A lysine on one of the target's helices stood out at this site, because the starting antibody surrounded it with glutamates and aromatic rings. The target was a DUF1858 domain-containing protein from Thermococcus onnurineus, and the binder was an antibody Fv. All structures and binding outcomes here came from a predictive model, with nothing measured.

Target: MEVKECDDNLDEIIEDTNVAKLLRAYPQSLEILVKYGFSPLQNPAMRKTLARTVTLRQAKKLLGMSDEKFEKMMEELKKLEKRD

Starting design: VH: QVQLQQSGAEVMKPGASVKISCKGTGYNFTYYYTEWVKQRPGHGLERIGEIILYENSINYNEKFRGKATFTADKSSKTAYMQLSSLTSEDSAVYYCARENYDSNAMDYWGQGTSVTVSS VL: DVLMTQTPLSLPVSLGDQASISCRSSQSLLNINGQNLLEWYLQKPGQSPKLLIYKASNRASGVPDRFSGSGSGTDFTLKISRVEAEDLGVYYCFQSLQYPFTFGGGTKLEIK

Co-folded model of the target and the binder:
């Protein structure tokens, strides 16, 4: 049986970054995402199901988030990279 | 190599509690969900729920809320399921399994732990 | 809850025959990316279940190519092109799209 190990390394945070991978690489990202309207992620079942499926871009669309709000969120998220 | 090793068979009295262990080796235990599955003769497979330490997350199938309690220990790489207030309905084989992050499938399973609740 | 219905419940075959097992879900198993979150497991007598197919059509590592999965949405099929004695057991489909994640009732593959 060959199913590859999960890769928890995340080079950079971009619009196509998977939400669940983001949460695994940067646990602090949860507070930022919730601040910007991703409150369903406080529910572990939503983290297991929806977050594992969607990218940040897809989540923006599902939540109806404006471009301006999304860009501010991305700026805050990218600050997590610089802490490393 | 990935391996899940479960604790041995249990024979219990009604009303008691039992705790089943599942030790995961050969992978980064904290980063994977550990799934729990019940199999009664004639009832097929039923997913009980899951735990993952990295996210501090536990999800139960609502049917088993209050019946099953999950814990895990990072240092021993062991997940536990406690079953409370045992009845004959709890007599089953219980499996743990690792969920692969990329496939979302249970790619490695423990050998099973038989629980028998005597009437 | 998503109801998973397998047919047949029991499938007697001769060695070398093709076998076909059906799984229907009460709701579509397609996610937003067009993937079907449907798995097939085989439980051989006296053993733990083992993963055969994930995301409807992908064989797990080490699974012989005589096993193939197909289907989309609500209707899925597992085919075994030439049944061998080691294929005997109970086959379960499983959906991991929507909580609670649920198994089908099982299909027992047995020799005539």
């Amino acid at each position: 049986m060959e199913v590859k190990e999960c890769d928890d390394n995340l080079d950079e945070i971009i619009e196509d970054t998977n939400v669940a991978k983001l949460l695994r690489a940067y646990p602090q990202s949860l507070e930022i995402l919730v601040k910007y309207g991703f409150s369903p992620l406080q529910n572990p079942a939503m983290r297991k199901t929806l977050a594992r499926t969607v990218t940040l871009r897809q989540a923006k669309k599902l939540l109806g988030m404006s471009d301006e709000k999304f860009e501010k969120m991305m700026e805050e998220l990218k600050k997590l990279e610089k802490r490393d | 190599q990935v391996q899940l090793q479960q604790s041995g068979a249990e024979v219990m009295k009604p009303g008691a509690s039992v705790k089943i262990s599942c030790k995961g080796t050969g992978y980064n235990f904290t980063y994977y969900y550990t799934e729990w599955v019940k199999q009664r003769p004639g009832h097929g497979l039923e997913r009980i729920g899951e735990i993952i330490l990295y996210e501090n997350s536990i999800n139960y199938n609502e049917k088993f809320r209050g019946k099953a309690t999950f814990t895990a220990d990072k240092s021993s790489k062991t997940a536990y399921m406690q079953l409370s207030s045992l009845t004959s309905e709890d007599s089953a084989v219980y499996y743990c399994a690792r969920e692969n992050y990329d496939s979302n499938a249970m790619d490695y399973w423990g050998q099973g732990t038989s629980v028998t609740v005597s009437s | 809850d998503v109801l998973m219905t397998q047919t047949p419940l029991s499938l007697p075959v001769s060695l070398g025959d093709q076998a076909s097992i059906s799984c229907r879900s009460s709701q579509s198993l397609l996610n937003i990316n067009g993937q079907n979150l449907l798995e097939w497991y085989l439980q051989k007598p006296g053993q733990s279940p083992k993963l055969l197919i994930y995301k409807a059509s992908n064989r797990a590592s080490g699974v012989p190519d005589r096993f193939s999965g197909s289907g989309s949405g609500t209707d899925f099929t597992l085919k075994i092109s030439r049944v061998e004695a080691e294929d005997l057991g109970v086959y379960y489909c499983f959906q991991s799209l929507q909580y609670p994640f649920t198994f089908g009732g099982g299909t027992k593959l047995e020799i005539k």

H: and L: mark the binder's heavy and light chains, each numbered sequentially, and unprefixed residues belong to the target. That lysine, K48, formed salt bridges with H:E35, H:E50 and H:E99 and lay against H:Y33 and L:F101. The mostly helical site also offered K21, R24, R47 and R52. A script chose the swaps, and each trial was built on and compared with the best design so far, the incumbent.

The first trial combined H:Y31R in CDR-H1 with H:S103Y in CDR-H3. H:Y31 had rested against D8 and hydrogen-bonded to R24 through its backbone, while H:S103 had no lasting contact. The mutant showed enhanced predicted binding and became the incumbent. The arginine kept those contacts and added a salt bridge to D8 and a hydrogen bond to the R24 backbone. H:Y103 stayed off the target, so charge pairing was the likelier explanation, though neither swap was tested alone.

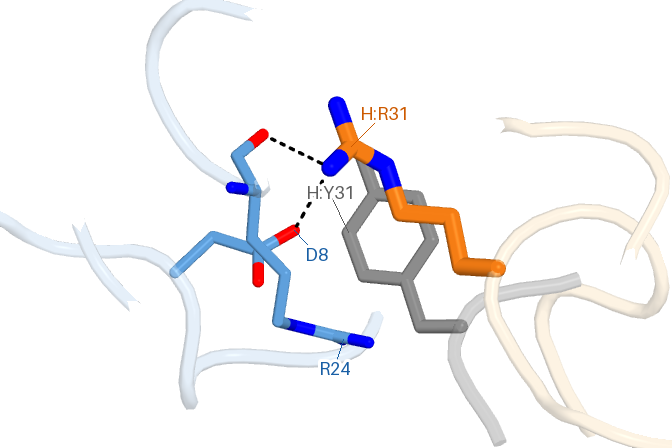
H:Y31R beside D8 and R24, with the old side chain gray, the new one orange and target residues blue. Dashes in these pictures mark polar contacts in a single prediction; the text counts only contacts that most of the models share.

Next came H:Y54I and H:E99D. H:Y54, in CDR-H2, had leaned on R24 and P27 and hydrogen-bonded to the R24 backbone. H:E99, in CDR-H3, had touched K48 and paired with R52. The combination was computed to be about binding-neutral and was not kept. Isoleucine preserved the packing without the hydrogen bond, and aspartate bridged both K48 and R52. Conserving nonpolar contact and negative charge apparently sufficed.

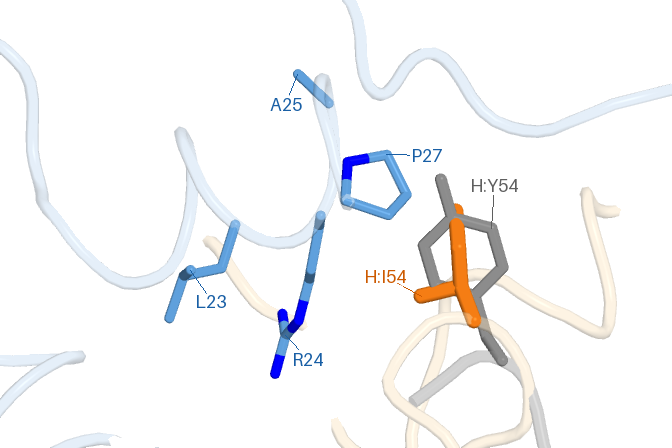
H:Y54I with L23, R24, A25 and P27.

H:Y32G was then tried with H:N59Y. H:Y32 had only grazed E5, whereas H:N59, in CDR-H2, had sat against P44 and A45 and hydrogen-bonded to the A45 backbone. For predicted binding, the pair was detrimental. Glycine made no contact, and the new tyrosine held only A45. A ring probably could not replace a small amide's bond to the backbone, although glycine may also have loosened CDR-H1.

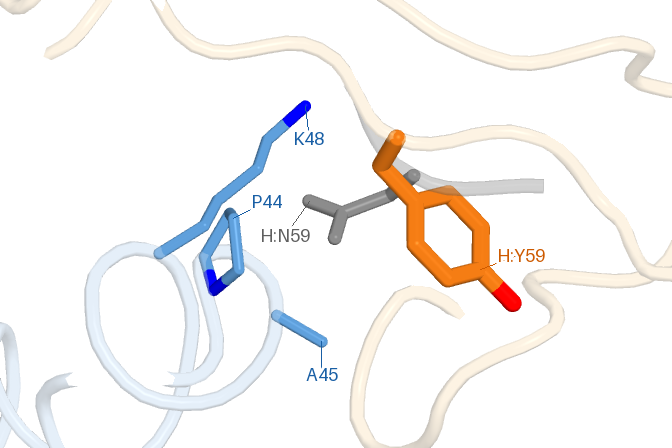
H:N59Y with P44, A45 and K48.

H:Y33F and H:Y54F each removed a hydroxyl. H:Y33, in CDR-H1, had flanked K48, and H:Y54 had its hold on R24 and P27. This variant was predicted to associate far less readily than the incumbent. The model could not place it reliably, leaving no contacts to read. Since H:Y54I had lost a hydroxyl with little apparent cost, suspicion fell on position H:33, but this trial could not separate the swaps.

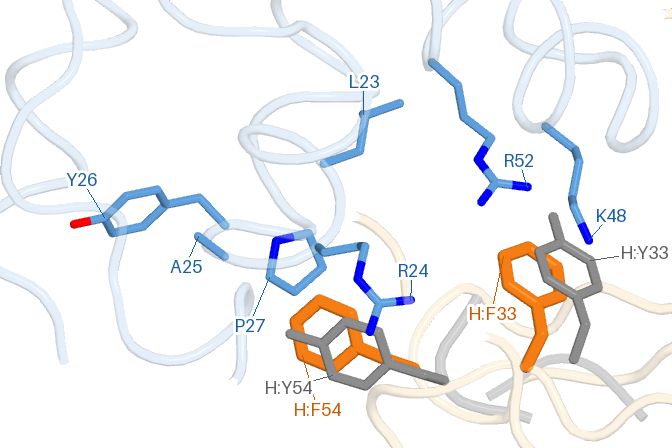
H:Y33F and H:Y54F with the stretch from L23 to P27, plus K48 and R52.

Another trial put positive charges into CDR-H1 and CDR-H3 with H:Y27K and H:E99R. H:Y27 had made no regular contact, while H:E99 had lain against K48 and paired with R52. Predicted binding was greatly diminished, and no dependable binding mode emerged. An arginine facing K48 and R52 would have turned attraction into repulsion, a plausible cause, though H:Y27K could have contributed.

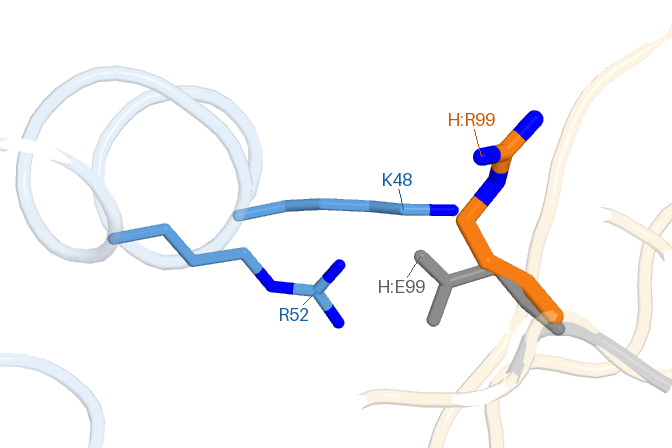
H:E99R near K48 and R52, with the variant laid onto the earlier design's pose.

H:Y101S was tested alone. This CDR-H3 tyrosine had spread across A20, K21, R24 and R52, hydrogen-bonding to N18 and the K21 backbone. The swap was a loss for predicted binding. Serine offered only a hydrogen bond to R24, and H:R31 lost its backbone bond to that residue. In this pose, the ring seemed to fill space that a short side chain could not.

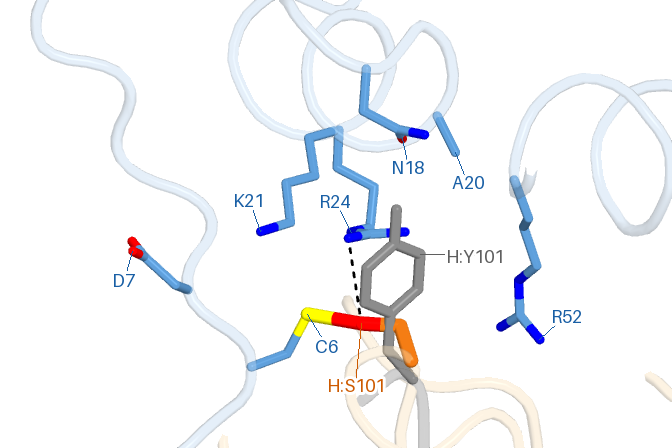
H:Y101S with C6, D7, N18, A20, K21, R24 and R52.

H:Y27L changed a residue that had stayed clear of the target. For modelled binding, it was detrimental. Leucine made no contact either, but the pose shifted. H:R31 lost its packing against D8, and both it and H:Y54 gave up hydrogen bonds involving R24, although H:E99 regained a salt bridge to K48. The tyrosine may have supported the shape of CDR-H1 from behind the interface.

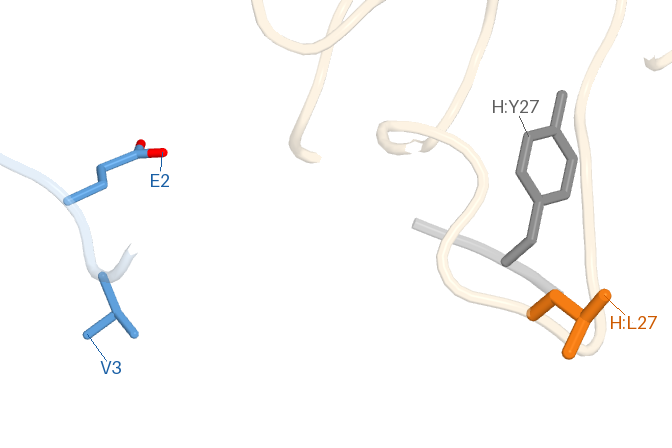
H:Y27L with E2 and V3.

H:Y54V shortened the residue that had covered R24 and P27 and bonded to the R24 backbone. The variant was predicted to associate more readily and became the incumbent. Valine kept the packing, and the pose moved: H:E55 reached L23, H:E99 bridged to K48, and H:D102 paired with K21, while H:R31 let go of D8. The smaller side chain probably let the antibody settle differently. The similar isoleucine had brought no such gain, but it had come with H:E99D.

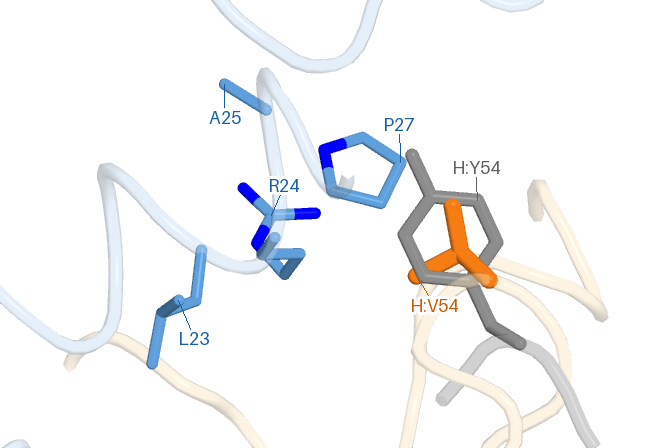
H:Y54V with L23, R24, A25 and P27.

The following trial joined H:D102S to L:N31H. H:D102, in CDR-H3, had formed the new salt bridge with K21, and L:N31, in CDR-L1, had rested on T53. The mutant's predicted binding was sharply diminished. Histidine added a hydrogen bond to T53, but serine merely brushed D7. Elsewhere H:E50 lost its bridge to K48 and H:V54 came off R24, despite a new pairing of H:R98 with E5. The lost bridges to the lysines looked costly, though either swap could have been responsible.

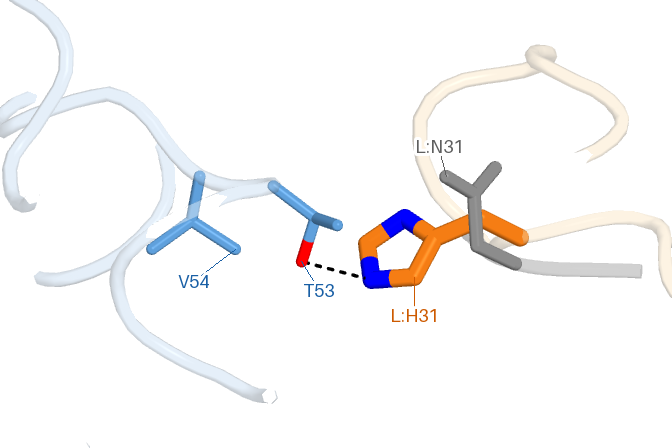
L:N31H with T53 and V54.

H:Y101S then returned, alongside L:Y99M in CDR-L3. In the shifted pose, H:Y101 had lain against D8, K21 and R24 without its earlier hydrogen bonds, and L:Y99 had touched A45 and T49. The pair was a gain for predicted binding, and both swaps were carried forward. Serine only skimmed D7, K21 and R24, while methionine contacted A45 and K48. Its flexible chain may have suited the hydrocarbon stem of the lysine, and the H:101 ring may have become dispensable after the shift. The two effects were not separated.

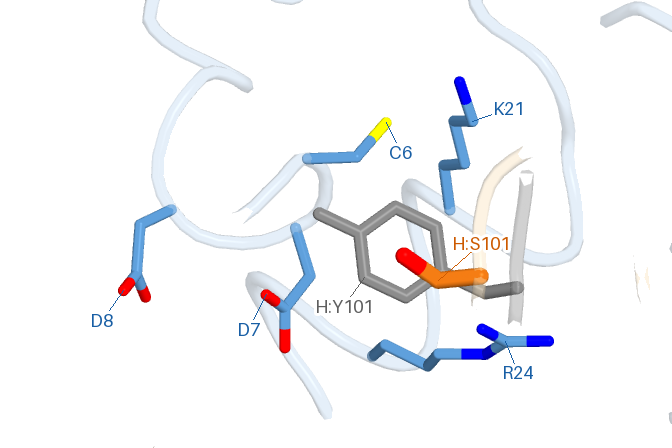
H:Y101S with C6, D7, D8, K21 and R24.

H:Y33R replaced the ring alongside K48. For predicted binding, it was severely detrimental, and the model found no trustworthy arrangement for the complex. The swap removed a packing surface and brought positive charge to an already basic patch. Given the earlier result with H:Y33F, something specific to tyrosine may have mattered too.

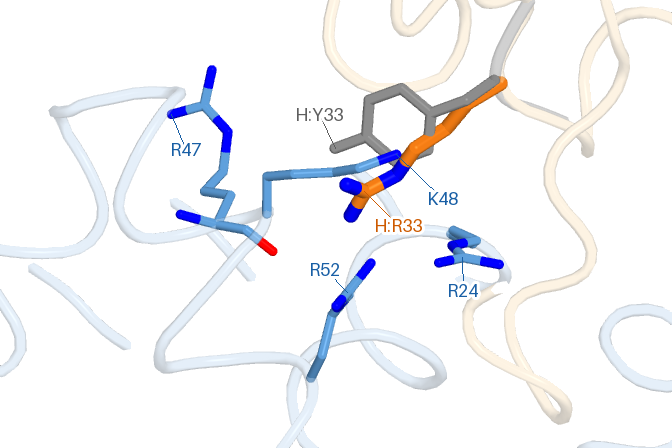
H:Y33R near R24, R47, K48 and R52, with the variant laid onto the earlier design's pose.

H:Y32V altered a tyrosine that by then only grazed C6. The variant was expected to associate about as readily as the incumbent, which stayed in place. Valine made no persistent contact, suggesting that the ring had contributed little directly.

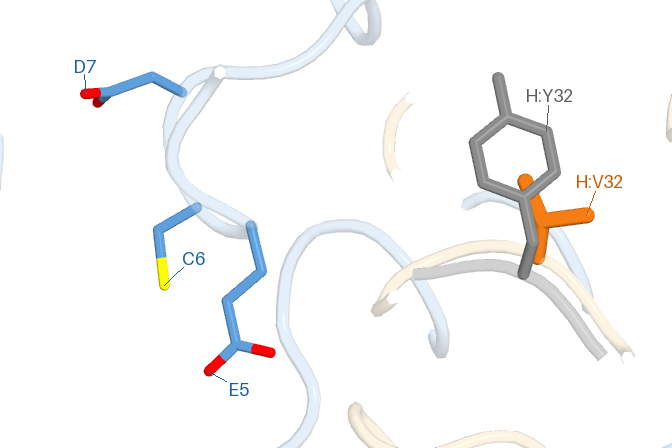
H:Y32V with E5, C6 and D7.

H:Y32S was paired with H:N59F. H:Y32 had that faint contact with C6, while H:N59 had touched P44 and hydrogen-bonded to the backbones of P44 and A45. Predicted binding was diminished. Serine made no contact, phenylalanine touched only A45, and H:E55 left L23. Because H:32 had tolerated valine, and both rings tried at H:59 had lost backbone bonding, the asparagine seemed the more important loss. A need for some bulk at H:32 remained possible.

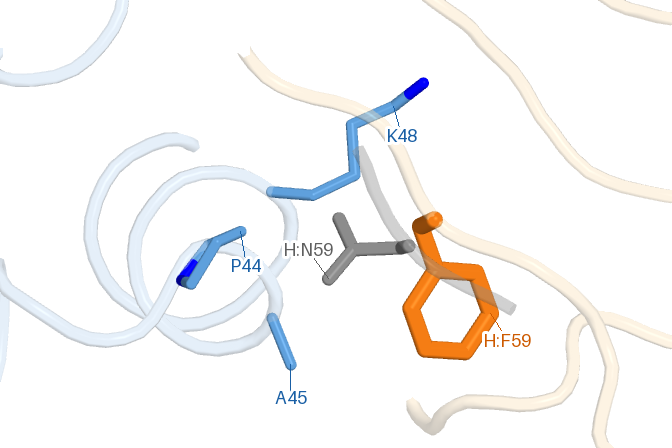
H:N59F with P44, A45 and K48.

H:D102P replaced the aspartate that had touched C6 and paired with K21. It was a loss for computed binding. Proline lay against C6 and D7 but could not form the salt bridge. As with the serine tried here, the missing charge was a likely cause, and proline may also have constrained the loop.

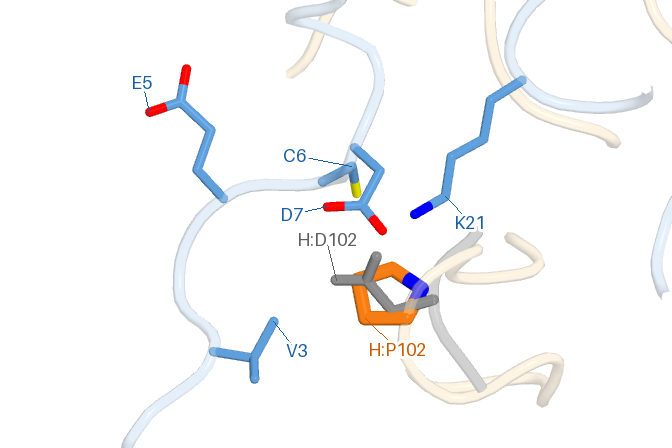
H:D102P with V3, E5, C6, D7 and K21.

In CDR-L3, L:L97Q came with L:M99F. L:L97 had just reached T49, and L:M99 had nestled against A45 and K48. For predicted binding, these swaps were detrimental. Glutamine made no contact, and phenylalanine gave up A45 and K48 for a slight touch on T49. A rigid ring perhaps fitted less well than methionine, though the glutamine's share was unknown.

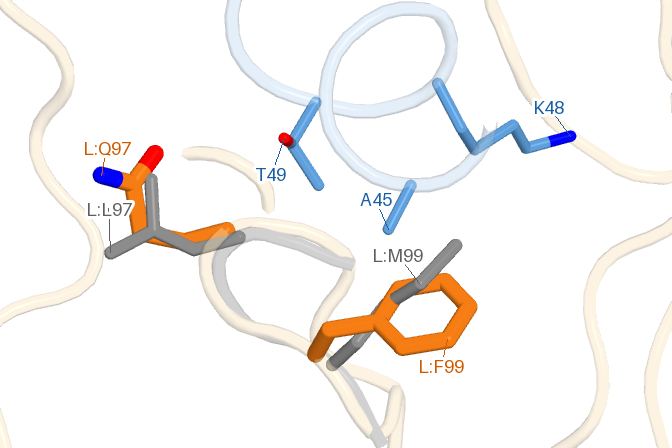
L:M99F and L:L97Q with A45, K48 and T49.

L:I32L exchanged the CDR-L1 residue resting on T53 for its isomer. The variant was predicted to associate about as readily as the incumbent and was not adopted. Leucine made the same contact, so the exact branching seemed unimportant.

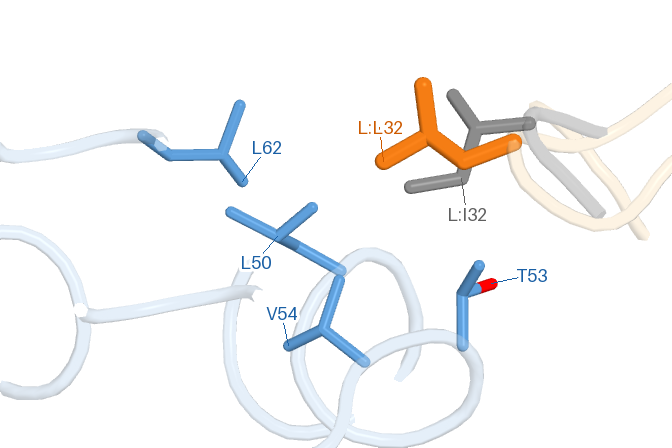
L:I32L with L50, T53, V54 and L62.

H:I58A and L:M99S shrank side chains in both chains. H:I58, in CDR-H2, had been in marginal contact with P44, and L:M99 had covered A45 and K48. The mutant's predicted binding was greatly diminished. Alanine still skimmed P44, but serine left A45 and K48 and only grazed T49, and H:E55 lost L23. Serine was probably too short and polar to stand in for methionine, while trimming H:I58 may have unsettled its loop.

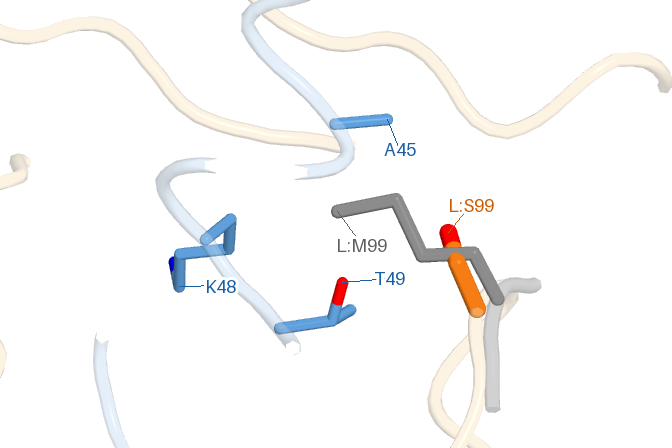
L:M99S with A45, K48 and T49.

H:Y27I was combined with L:L97W. H:Y27 had remained off the target, and L:L97 had lightly touched T49. The pair was a loss for predicted binding. Isoleucine made no contact and tryptophan reached T53, so the contacts did not explain the drop. It did echo the result with H:Y27L.

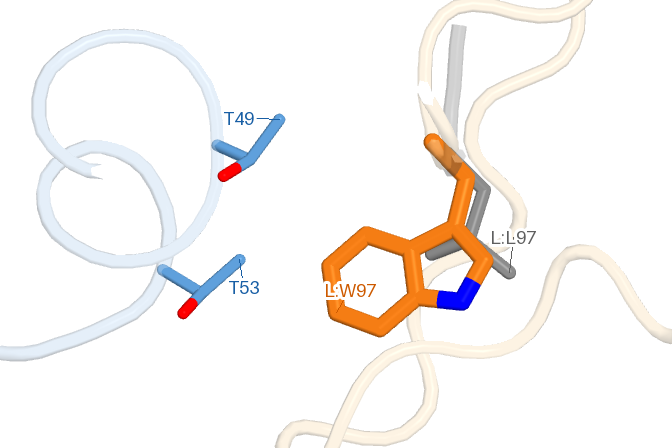
L:L97W with T49 and T53.

The best design overall therefore carried H:Y31R, H:Y54V, H:Y101S, H:S103Y and L:Y99M. Its predicted binding was far better than that of the start, although the modelled interface was only moderately certain.

Final design: VH: QVQLQQSGAEVMKPGASVKISCKGTGYNFTRYYTEWVKQRPGHGLERIGEIILVENSINYNEKFRGKATFTADKSSKTAYMQLSSLTSEDSAVYYCARENSDYNAMDYWGQGTSVTVSS VL: DVLMTQTPLSLPVSLGDQASISCRSSQSLLNINGQNLLEWYLQKPGQSPKLLIYKASNRASGVPDRFSGSGSGTDFTLKISRVEAEDLGVYYCFQSLQMPFTFGGGTKLEIK

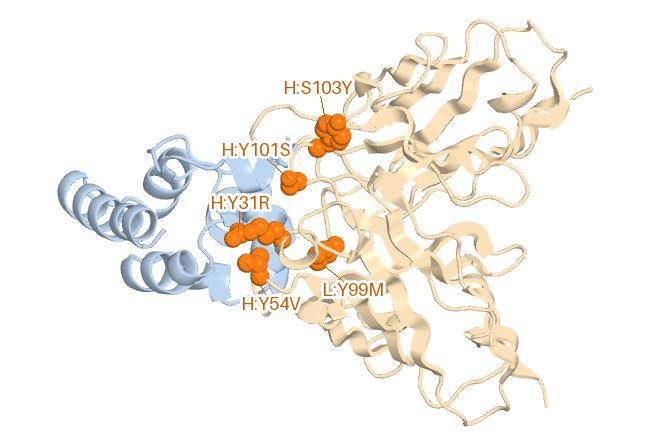
The whole final complex, with the target pale blue, the binder pale orange and the side chains that differ from the start as orange spheres.

The predictions favored a binder that met this basic site with acids: H:E35, H:E50 and H:E99 around K48, H:E99 also at R52, H:E55 at R47 and H:D102 at K21. Around the stem of K48 they favored tyrosine at H:33 and flexible methionine at L:99, next to the untested L:F101. They also favored a compact nonpolar residue at H:54 against R24 and P27, asparagine at H:59 for the P44 and A45 backbone, and arginine at H:31, which ended up against D7 and bonded to the R24 and A25 backbone. H:32 and L:32 tolerated aliphatic swaps, while the value of a ring at H:101 appeared to depend on context. The changes to avoid, several of them seen only in pairs, were new positive charge near K48, loss of the acid at H:102, rings at H:59, phenylalanine or serine at L:99, and replacement of H:Y27, even though it lay outside the interface.